Designing a minibinder for a DUF2294 family protein

How does a small protein grip a surface that is part oily and part charged? The target, a DUF2294 family protein from Actinomycetota, offers a largely helical site where leucine, valine and proline lie among arginines and tyrosines. A binder must cover the nonpolar patches while leaving polar groups in reach of a partner or of water.

Target sequence: MPDRHHSSQQSIASEIAALYKSHYGRGPTSVAVHVVPGAVVCILEDVNSPTQASLLRYGAVDVADATHQRLQIGMADEMRSIVERAVGRPVRVYVPGFNAEDGATTDTFLLDPEEFPA

The 78-residue starting binder: SNAEELAKYSNLNPEEKEQGKDFVKSADKDGSGTVPFDDFVKALVSNPSFSLEQLVDMTFGIDDDEEVDVDEILSLLN

Computed backbone of the complex, before any changes:
């Protein structure tokens, strides 16, 4: 069912990018969304905020990591809802990822197991 | 502002909040009520007295890339 994933991936990418722009003041340059068995994996490029860019400029990589993670956790409920609406399955757990030096971000959503249709 | 909503995630105890308030006030050297954003970050991360948690709380929610409003940061530390 490849066409089902395409529509879900487009809506997730668009809405997550908008959410980052809303909270960070600027959005990622790209969002790649992969719906796989048991998970939705979102890969975002260049999401460093002006604060994080400044922290990195002065060598505070650990602070940049921690502030980004706090923002991801703060957006977690909204991102969870975006994914659940798009795939029609509950999200079991959200797993954030961030590399400050590169500006790469992942938002990974592990899904509940599928059930057989009644 | 969204800074007040994000302040809900602060983990600082009262002593750490007071240390942050003292720093913010001292960073406003001319008493203008604002500090250039880069200068604030540079001074903050150069201070060996601050823990990682303090640095995170004092930079969390700052969305200006030009000037830092001293009163806004102080409200985050309440």
């Amino acid at each position: 069912m490849p066409d089902r994933h395409h529509s879900s991936q487009q809506s997730i990418a668009s809405e997550i990018a908008a959410l980052y722009k809303s909270h960070y003041g600027r959005g990622p340059t790209s969002v790649a969304v992969h719906v796989v068995p048991g998970a939705v994996v979102c890969i975002l490029e260049d999401v460093n905020s002006p604060t994080q860019a400044s922290l990195l400029r002065y060598g505070a990589v650990d602070v940049a990591d921690a502030t980004h993670q706090r923002l991801q956790i703060g957006m977690a409920d909204e991102m969870r809802s975006i994914v659940e609406r798009a795939v029609g399955r509950p999200v079991r757990v959200y797993v954030p990822g961030f590399n400050a030096e590169d500006g790469a971000t992942t938002d990974t959503f592990l899904l509940d197991p599928e059930e057989f249709p009644a | 502002s969204n800074a007040e909503e994000l302040a809900k995630y602060s983990n600082l105890n009262p002593e750490e909040k007071e240390q942050g308030k003292d720093f913010v006030k001292s960073a406003d050297k001319d008493g203008s009520g604002t500090v250039p954003f880069d200068d604030f970050v540079k001074a903050l991360v150069s201070n060996p007295s601050f823990s990682l948690e303090q640095l995170v709380d004092m930079t969390f929610g700052i969305d200006d890339d030009e000037e830092v409003d001293v009163d806004e940061i102080l409200s985050l530390l309440n």

All structures and binding effects here are computed, and none is measured. Each variant is compared with the parent sequence, the best design up to that point.

1. What does S51T do to affinity for the target? It is predicted to leave it about the same. Neither serine nor threonine at this binder loop position makes a steady contact, so the added methyl has little to act on. The parent sequence stays.

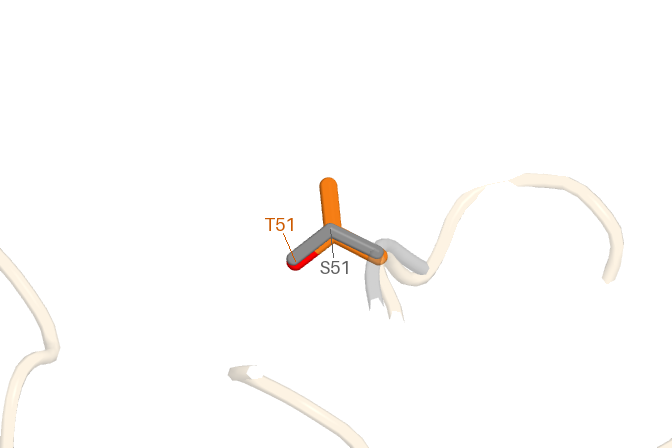
S51T, with no target residue near enough to draw; close-ups show old side chains in gray, new ones in orange and target residues in blue. Throughout, dashed lines are the polar contacts of just the one model drawn; the discussion ignores those that don't recur across predictions.

2. How does D38S/L55H affect recognition of the target? Predicted recognition suffers badly, and both edits are dropped. Binder Asp38, in helix 3, normally hydrogen-bonds to target Ser54 and Tyr58 and forms a salt bridge with Arg57, while binder Leu55, in helix 4, rests against target Val63. The variant has no reliable docked structure. Losing the charge or making a nonpolar contact polar could each be responsible.

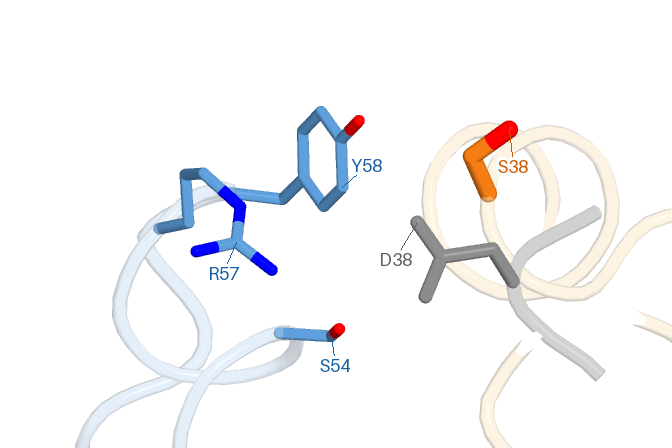
D38S beside target Ser54, Arg57 and Tyr58.

3. Say we engineer S10E/D38M into the binder: gain, loss or no real change? A predicted loss, so the parent sequence stands. Methionine cannot replace the salt bridge from binder Asp38 to target Arg57, and binder loop residue Ser10 only grazes target Arg70. That makes D38M the likelier cause, though the edits come together and the variant's placement is uncertain.

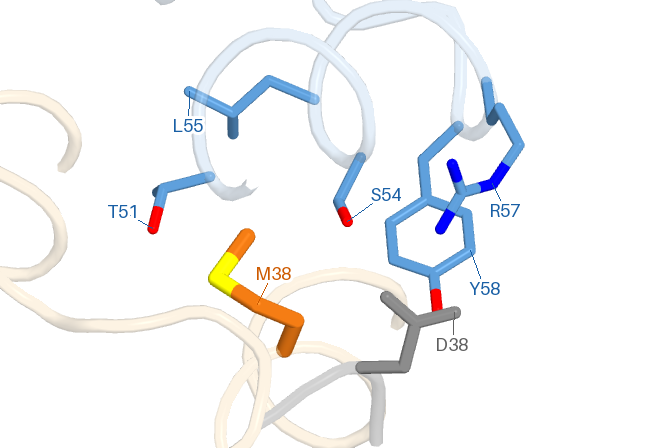
D38M among target Thr51, Ser54, Leu55, Arg57 and Tyr58.

4. Does F37Y/L55A enhance binding? No, it reduces predicted binding and is set aside. Binder Phe37, in helix 3, lies against target Pro50, Thr51 and Ser54, and tyrosine adds a hydroxyl there. Alanine at binder position 55 may be too short to reach target Val63. With no dependable model of this complex, neither edit can be singled out.

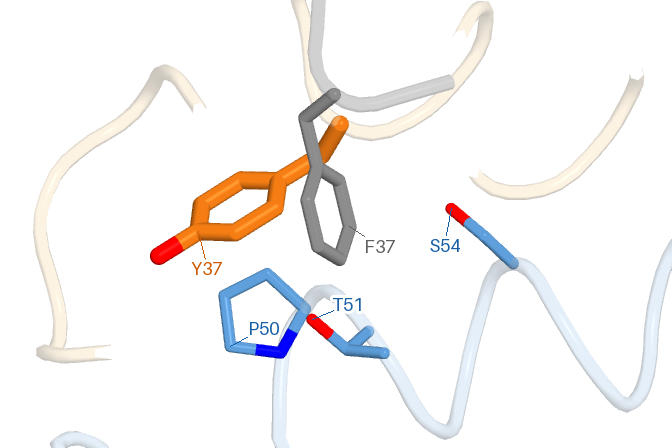
F37Y beside target Pro50, Thr51 and Ser54.

5. What happens to affinity with K42R/L55W? It is predicted to fall, and neither edit is kept. Binder Lys42, in helix 3, leans on target Tyr58, and arginine preserves its charge and long stem. Tryptophan is much bulkier than binder Leu55 and may crowd target Val63, although the docking is too uncertain to show this.

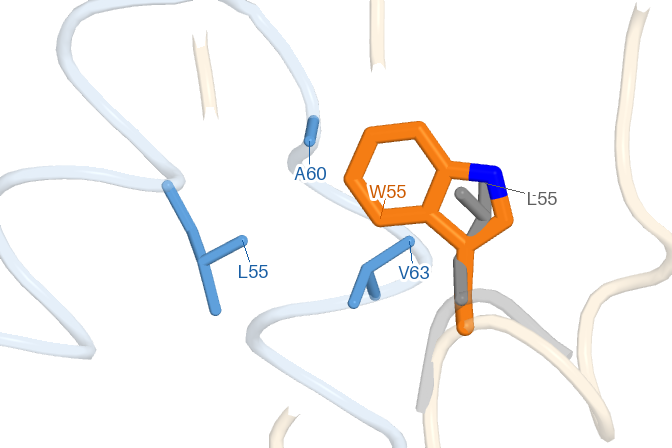
L55W near target Leu55, Ala60 and Val63.

6. What is the effect of L55I/I62K on recognition? It weakens in the prediction, so the parent sequence remains. Isoleucine branches closer to the backbone than binder Leu55 and may meet target Val63 differently. Binder loop residue Ile62 hydrogen-bonds to target Thr51 through its backbone, which lysine could also do, but the new charge might disturb the loop. No clear binding arrangement emerges to test either idea.

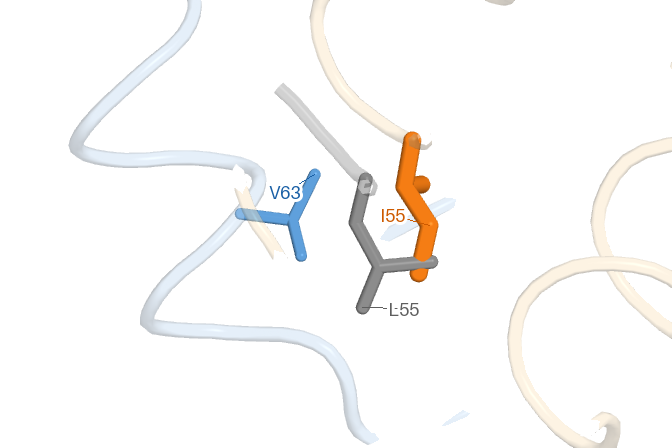
L55I next to target Val63.

7. Suppose we make K42R alone: gain, loss or no real change? No real change is predicted, and it is not adopted. Binder Arg42 lies on target Tyr58 as lysine does, though binder Phe37 loses touch with target Ser54. This points to L55W as the main problem in variant 5.

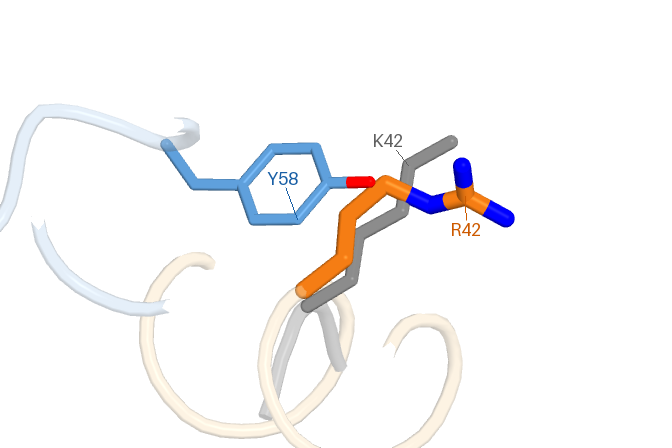
K42R next to target Tyr58.

8. Does K25R strengthen binding? No, computed binding is essentially unaltered. This position in binder helix 2 has no lasting target contact with either positively charged side chain. The parent sequence keeps lysine.

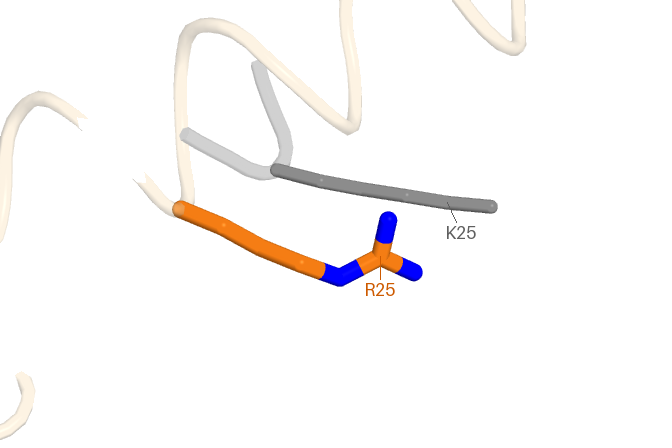
K25R, with no target residue close enough to show.

9. What does V56A/I62V do to affinity? It lowers predicted affinity and is discarded. Binder Val56, in helix 4, covers target Ala66 and Thr67, while binder Ile62 bonds to target Thr51 through its backbone. Both edits trim nonpolar side chains, which may loosen the packing, but the variant cannot be placed on the target with confidence.

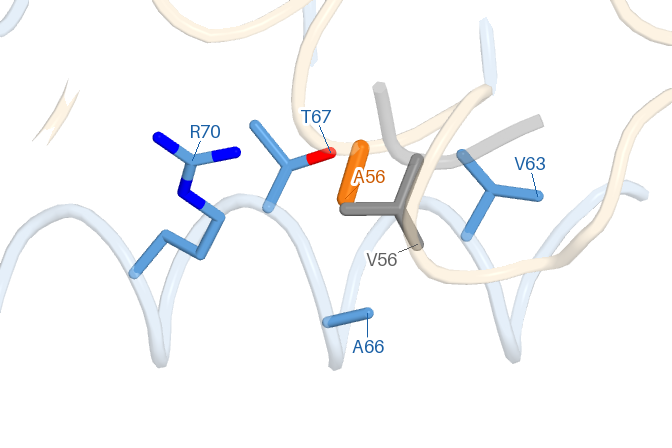
V56A near target Val63, Ala66, Thr67 and Arg70.

10. How does E5R/S10A change recognition? Predicted recognition improves, and this becomes the parent sequence. In helix 1, binder Arg5 brushes target His23, where glutamate makes no steady contact, and binder Ala10 skims target Arg70 much as serine does. Binder Lys8 now touches target His23 and Gly74 and hydrogen-bonds to the Gly74 backbone, while binder Ile62 loses its bond to target Thr51. Closer engagement of helix 1 may explain the gain, which belongs to the pair.

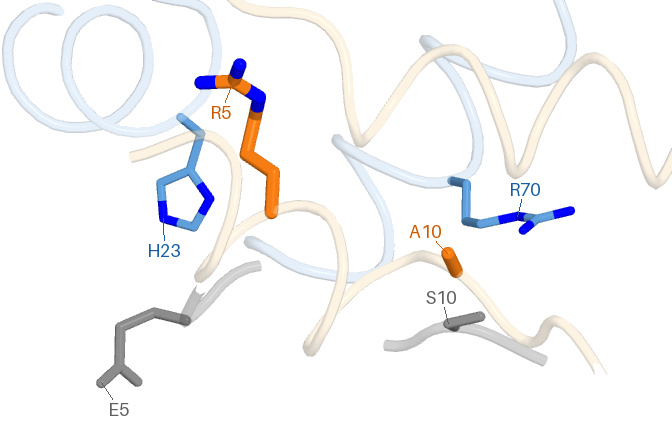
E5R/S10A with target His23 and Arg70, the old binder laid onto the new pose.

11. Say we introduce F37R: does binding gain, lose or hold? It gains in the prediction, and the edit is carried forward. Binder Arg37 still lies on target Pro50 and Thr51, but no longer Ser54. Binder Lys8 also leaves target His23, and binder Asp64 leaves target Pro50. These losses do not explain the gain. Perhaps arginine suits this spot because its stem can pack while its tip stays in water.

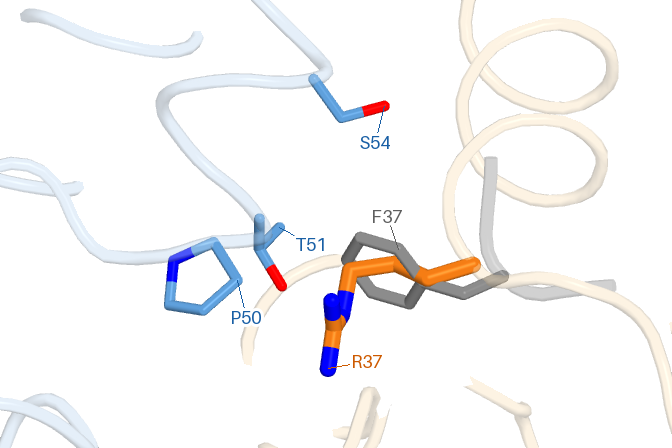
F37R beside target Pro50, Thr51 and Ser54.

12. Does A27V/G61L enhance binding? Yes, it enhances modelled binding, and both edits join the parent sequence. Neither binder position, in helices 2 and 4 respectively, touches the target steadily before or after. Yet binder Arg5 now hydrogen-bonds to the target Ser22 backbone and packs against His23, and binder Leu6 meets target Tyr24. The larger nonpolar side chains may firm up the binder's fold and so position helix 1, though their separate roles are unknown.

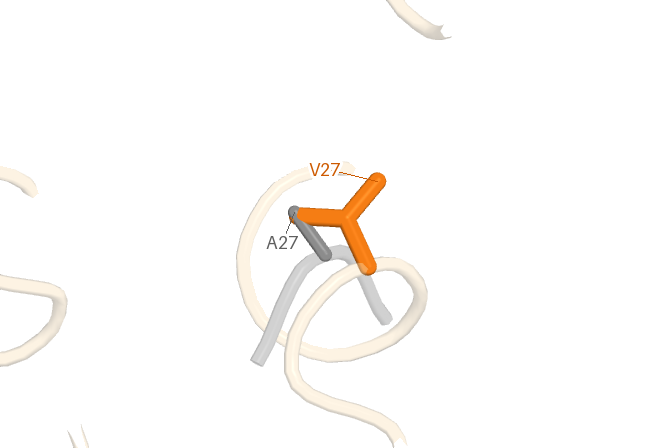
A27V, with no target residue within drawing range.

13. What does Y9F/V45P do to affinity? Predicted affinity drops sharply, and the variant is rejected. Binder Tyr9, in helix 1, hydrogen-bonds to target His23, bonds through its backbone to Arg70, and packs against Arg70 and Leu71. Binder Val45 touches target Ala60. Neither replacement holds a steady contact, the binder shifts, and its Arg5 and Leu6 let go of target Ser22, His23 and Tyr24. The missing hydroxyl and a proline distorting helix 3 are both plausible causes.

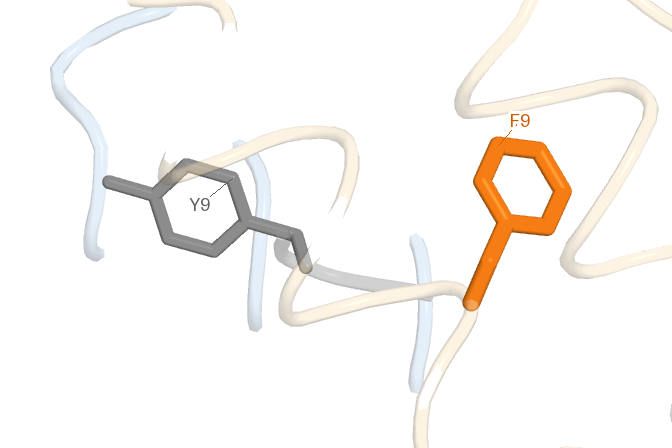
Y9F, with the old binder laid onto the new pose and no target residue near enough to draw.

14. How does L55M affect recognition? It looks essentially the same in the prediction, so leucine stays. Binder Met55 still meets target Val63, probably because methionine is flexible, nonpolar and similar in size. Binder Glu53 gains a salt bridge to target Arg70, binder Ile62 touches target Thr51, and binder Thr59 moves from target Thr67 to target Leu55, with no net benefit.

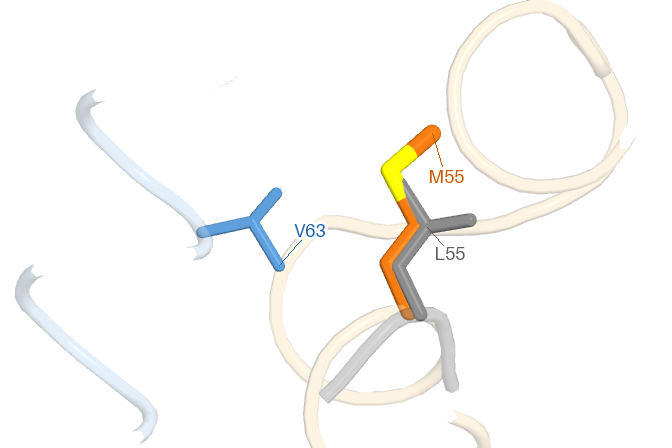
L55M next to target Val63.

15. Suppose we make N11Q: gain, loss or no real change? No real change is expected, and the parent sequence is retained. This binder loop residue only skirts target Arg70, and lengthening its amide side chain adds no firm contact.

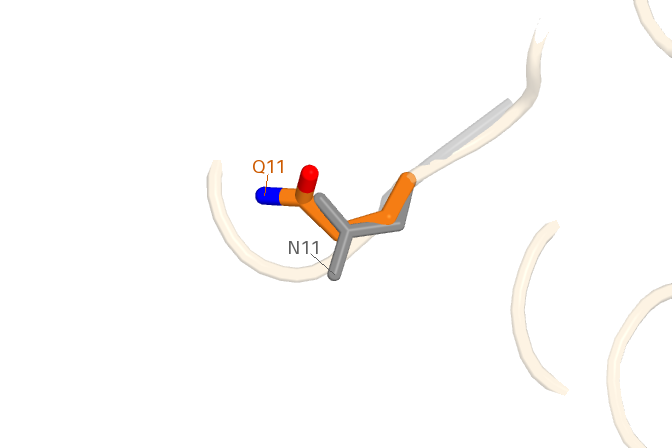
N11Q, with no target residue close enough to appear.

16. Does L6F/Y9S improve binding? No, it reduces predicted binding and is not kept. Binder Phe6 lacks leucine's contact with target Tyr24. Binder Ser9 keeps the backbone bond to target Arg70 but loses tyrosine's packing and its bond to target His23. Binder Arg5 also releases target Ser22 and His23, although binder Thr59 gains contact with target Leu55. Helix 1 seems to lose its seating, through either edit or both.

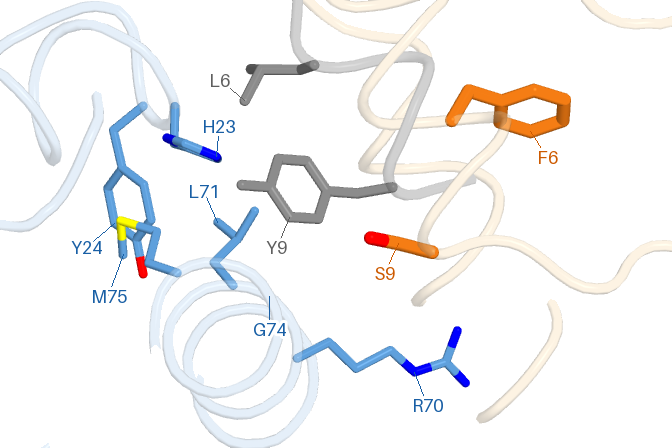
L6F/Y9S among target His23, Tyr24, Arg70, Leu71, Gly74 and Met75.

17. What does D63P do to affinity? It leaves predicted affinity about level, and the parent sequence is unchanged. Aspartate and proline both make only glancing contact with target Thr51, and this binder loop apparently tolerates the stiffer residue.

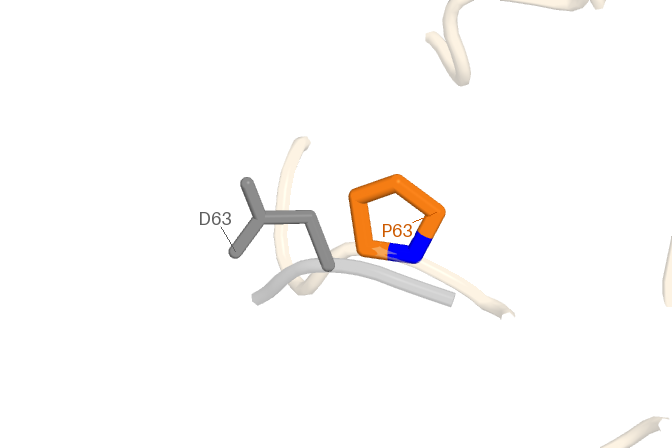
D63P, with no target residue near enough to show.

18. How does R5E affect recognition? Predicted recognition is much the same, and arginine is retained. Binder Arg5 bonds to the target Ser22 backbone and packs against His23 and Gly25, whereas glutamate merely brushes Ser22. Those contacts therefore seem dispensable in this parent sequence, a caution against crediting E5R alone for variant 10.

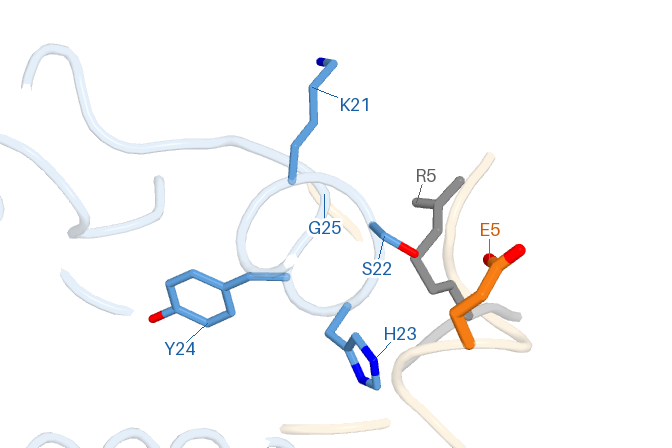
R5E beside target Lys21, Ser22, His23, Tyr24 and Gly25.

The best design overall is variant 12, which carries E5R/S10A/A27V/F37R/G61L. It is predicted to bind far better than the starting binder, with a confidently modelled interface.

Final sequence: SNAERLAKYANLNPEEKEQGKDFVKSVDKDGSGTVPRDDFVKALVSNPSFSLEQLVDMTFLIDDDEEVDVDEILSLLN

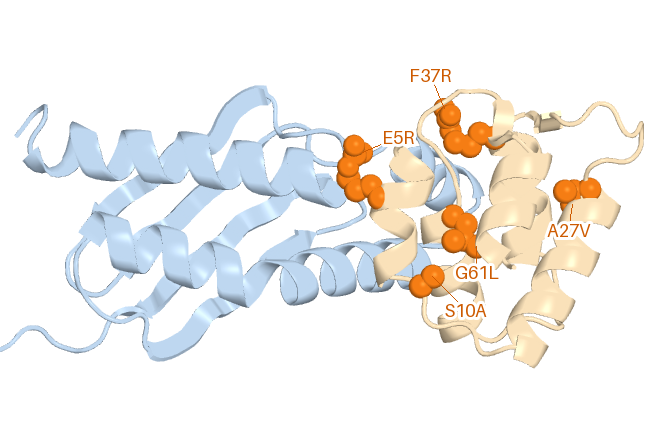
The final complex, with the target in pale blue, the binder in pale orange and side chains that differ from the start as orange spheres.

So what does this target want from a binder? The predictions favor contact from three helices. In helix 1, binder Leu6 covers target Tyr24, and binder Tyr9 offers a hydroxyl to target His23 and a ring to Arg70 and Leu71. In helix 3, they favor arginine over phenylalanine at binder position 37, beside target Pro50 and Thr51, and an aspartate at 38, facing target Ser54 and Arg57. Either lysine or arginine at binder position 42 suits target Tyr58.

Medium-sized nonpolar side chains fill much of the rest: binder Val41 and Val45 on target Leu55 and Ala60, leucine or methionine at binder position 55 on target Val63, and binder Val56 on target Ala66 and Thr67. Binder Asp57 and Phe60 meet target Arg70 with a negative charge and a ring, though neither is varied. Away from the interface, the predictions favor binder Val27 and Leu61 together.

They argue against removing the binder's Asp38 charge, replacing Tyr9, shrinking Val56, putting proline in helix 3, or making position 55 polar, tiny, bulky or branched near the backbone. Each warning rests on paired edits, so the individual blame remains an inference.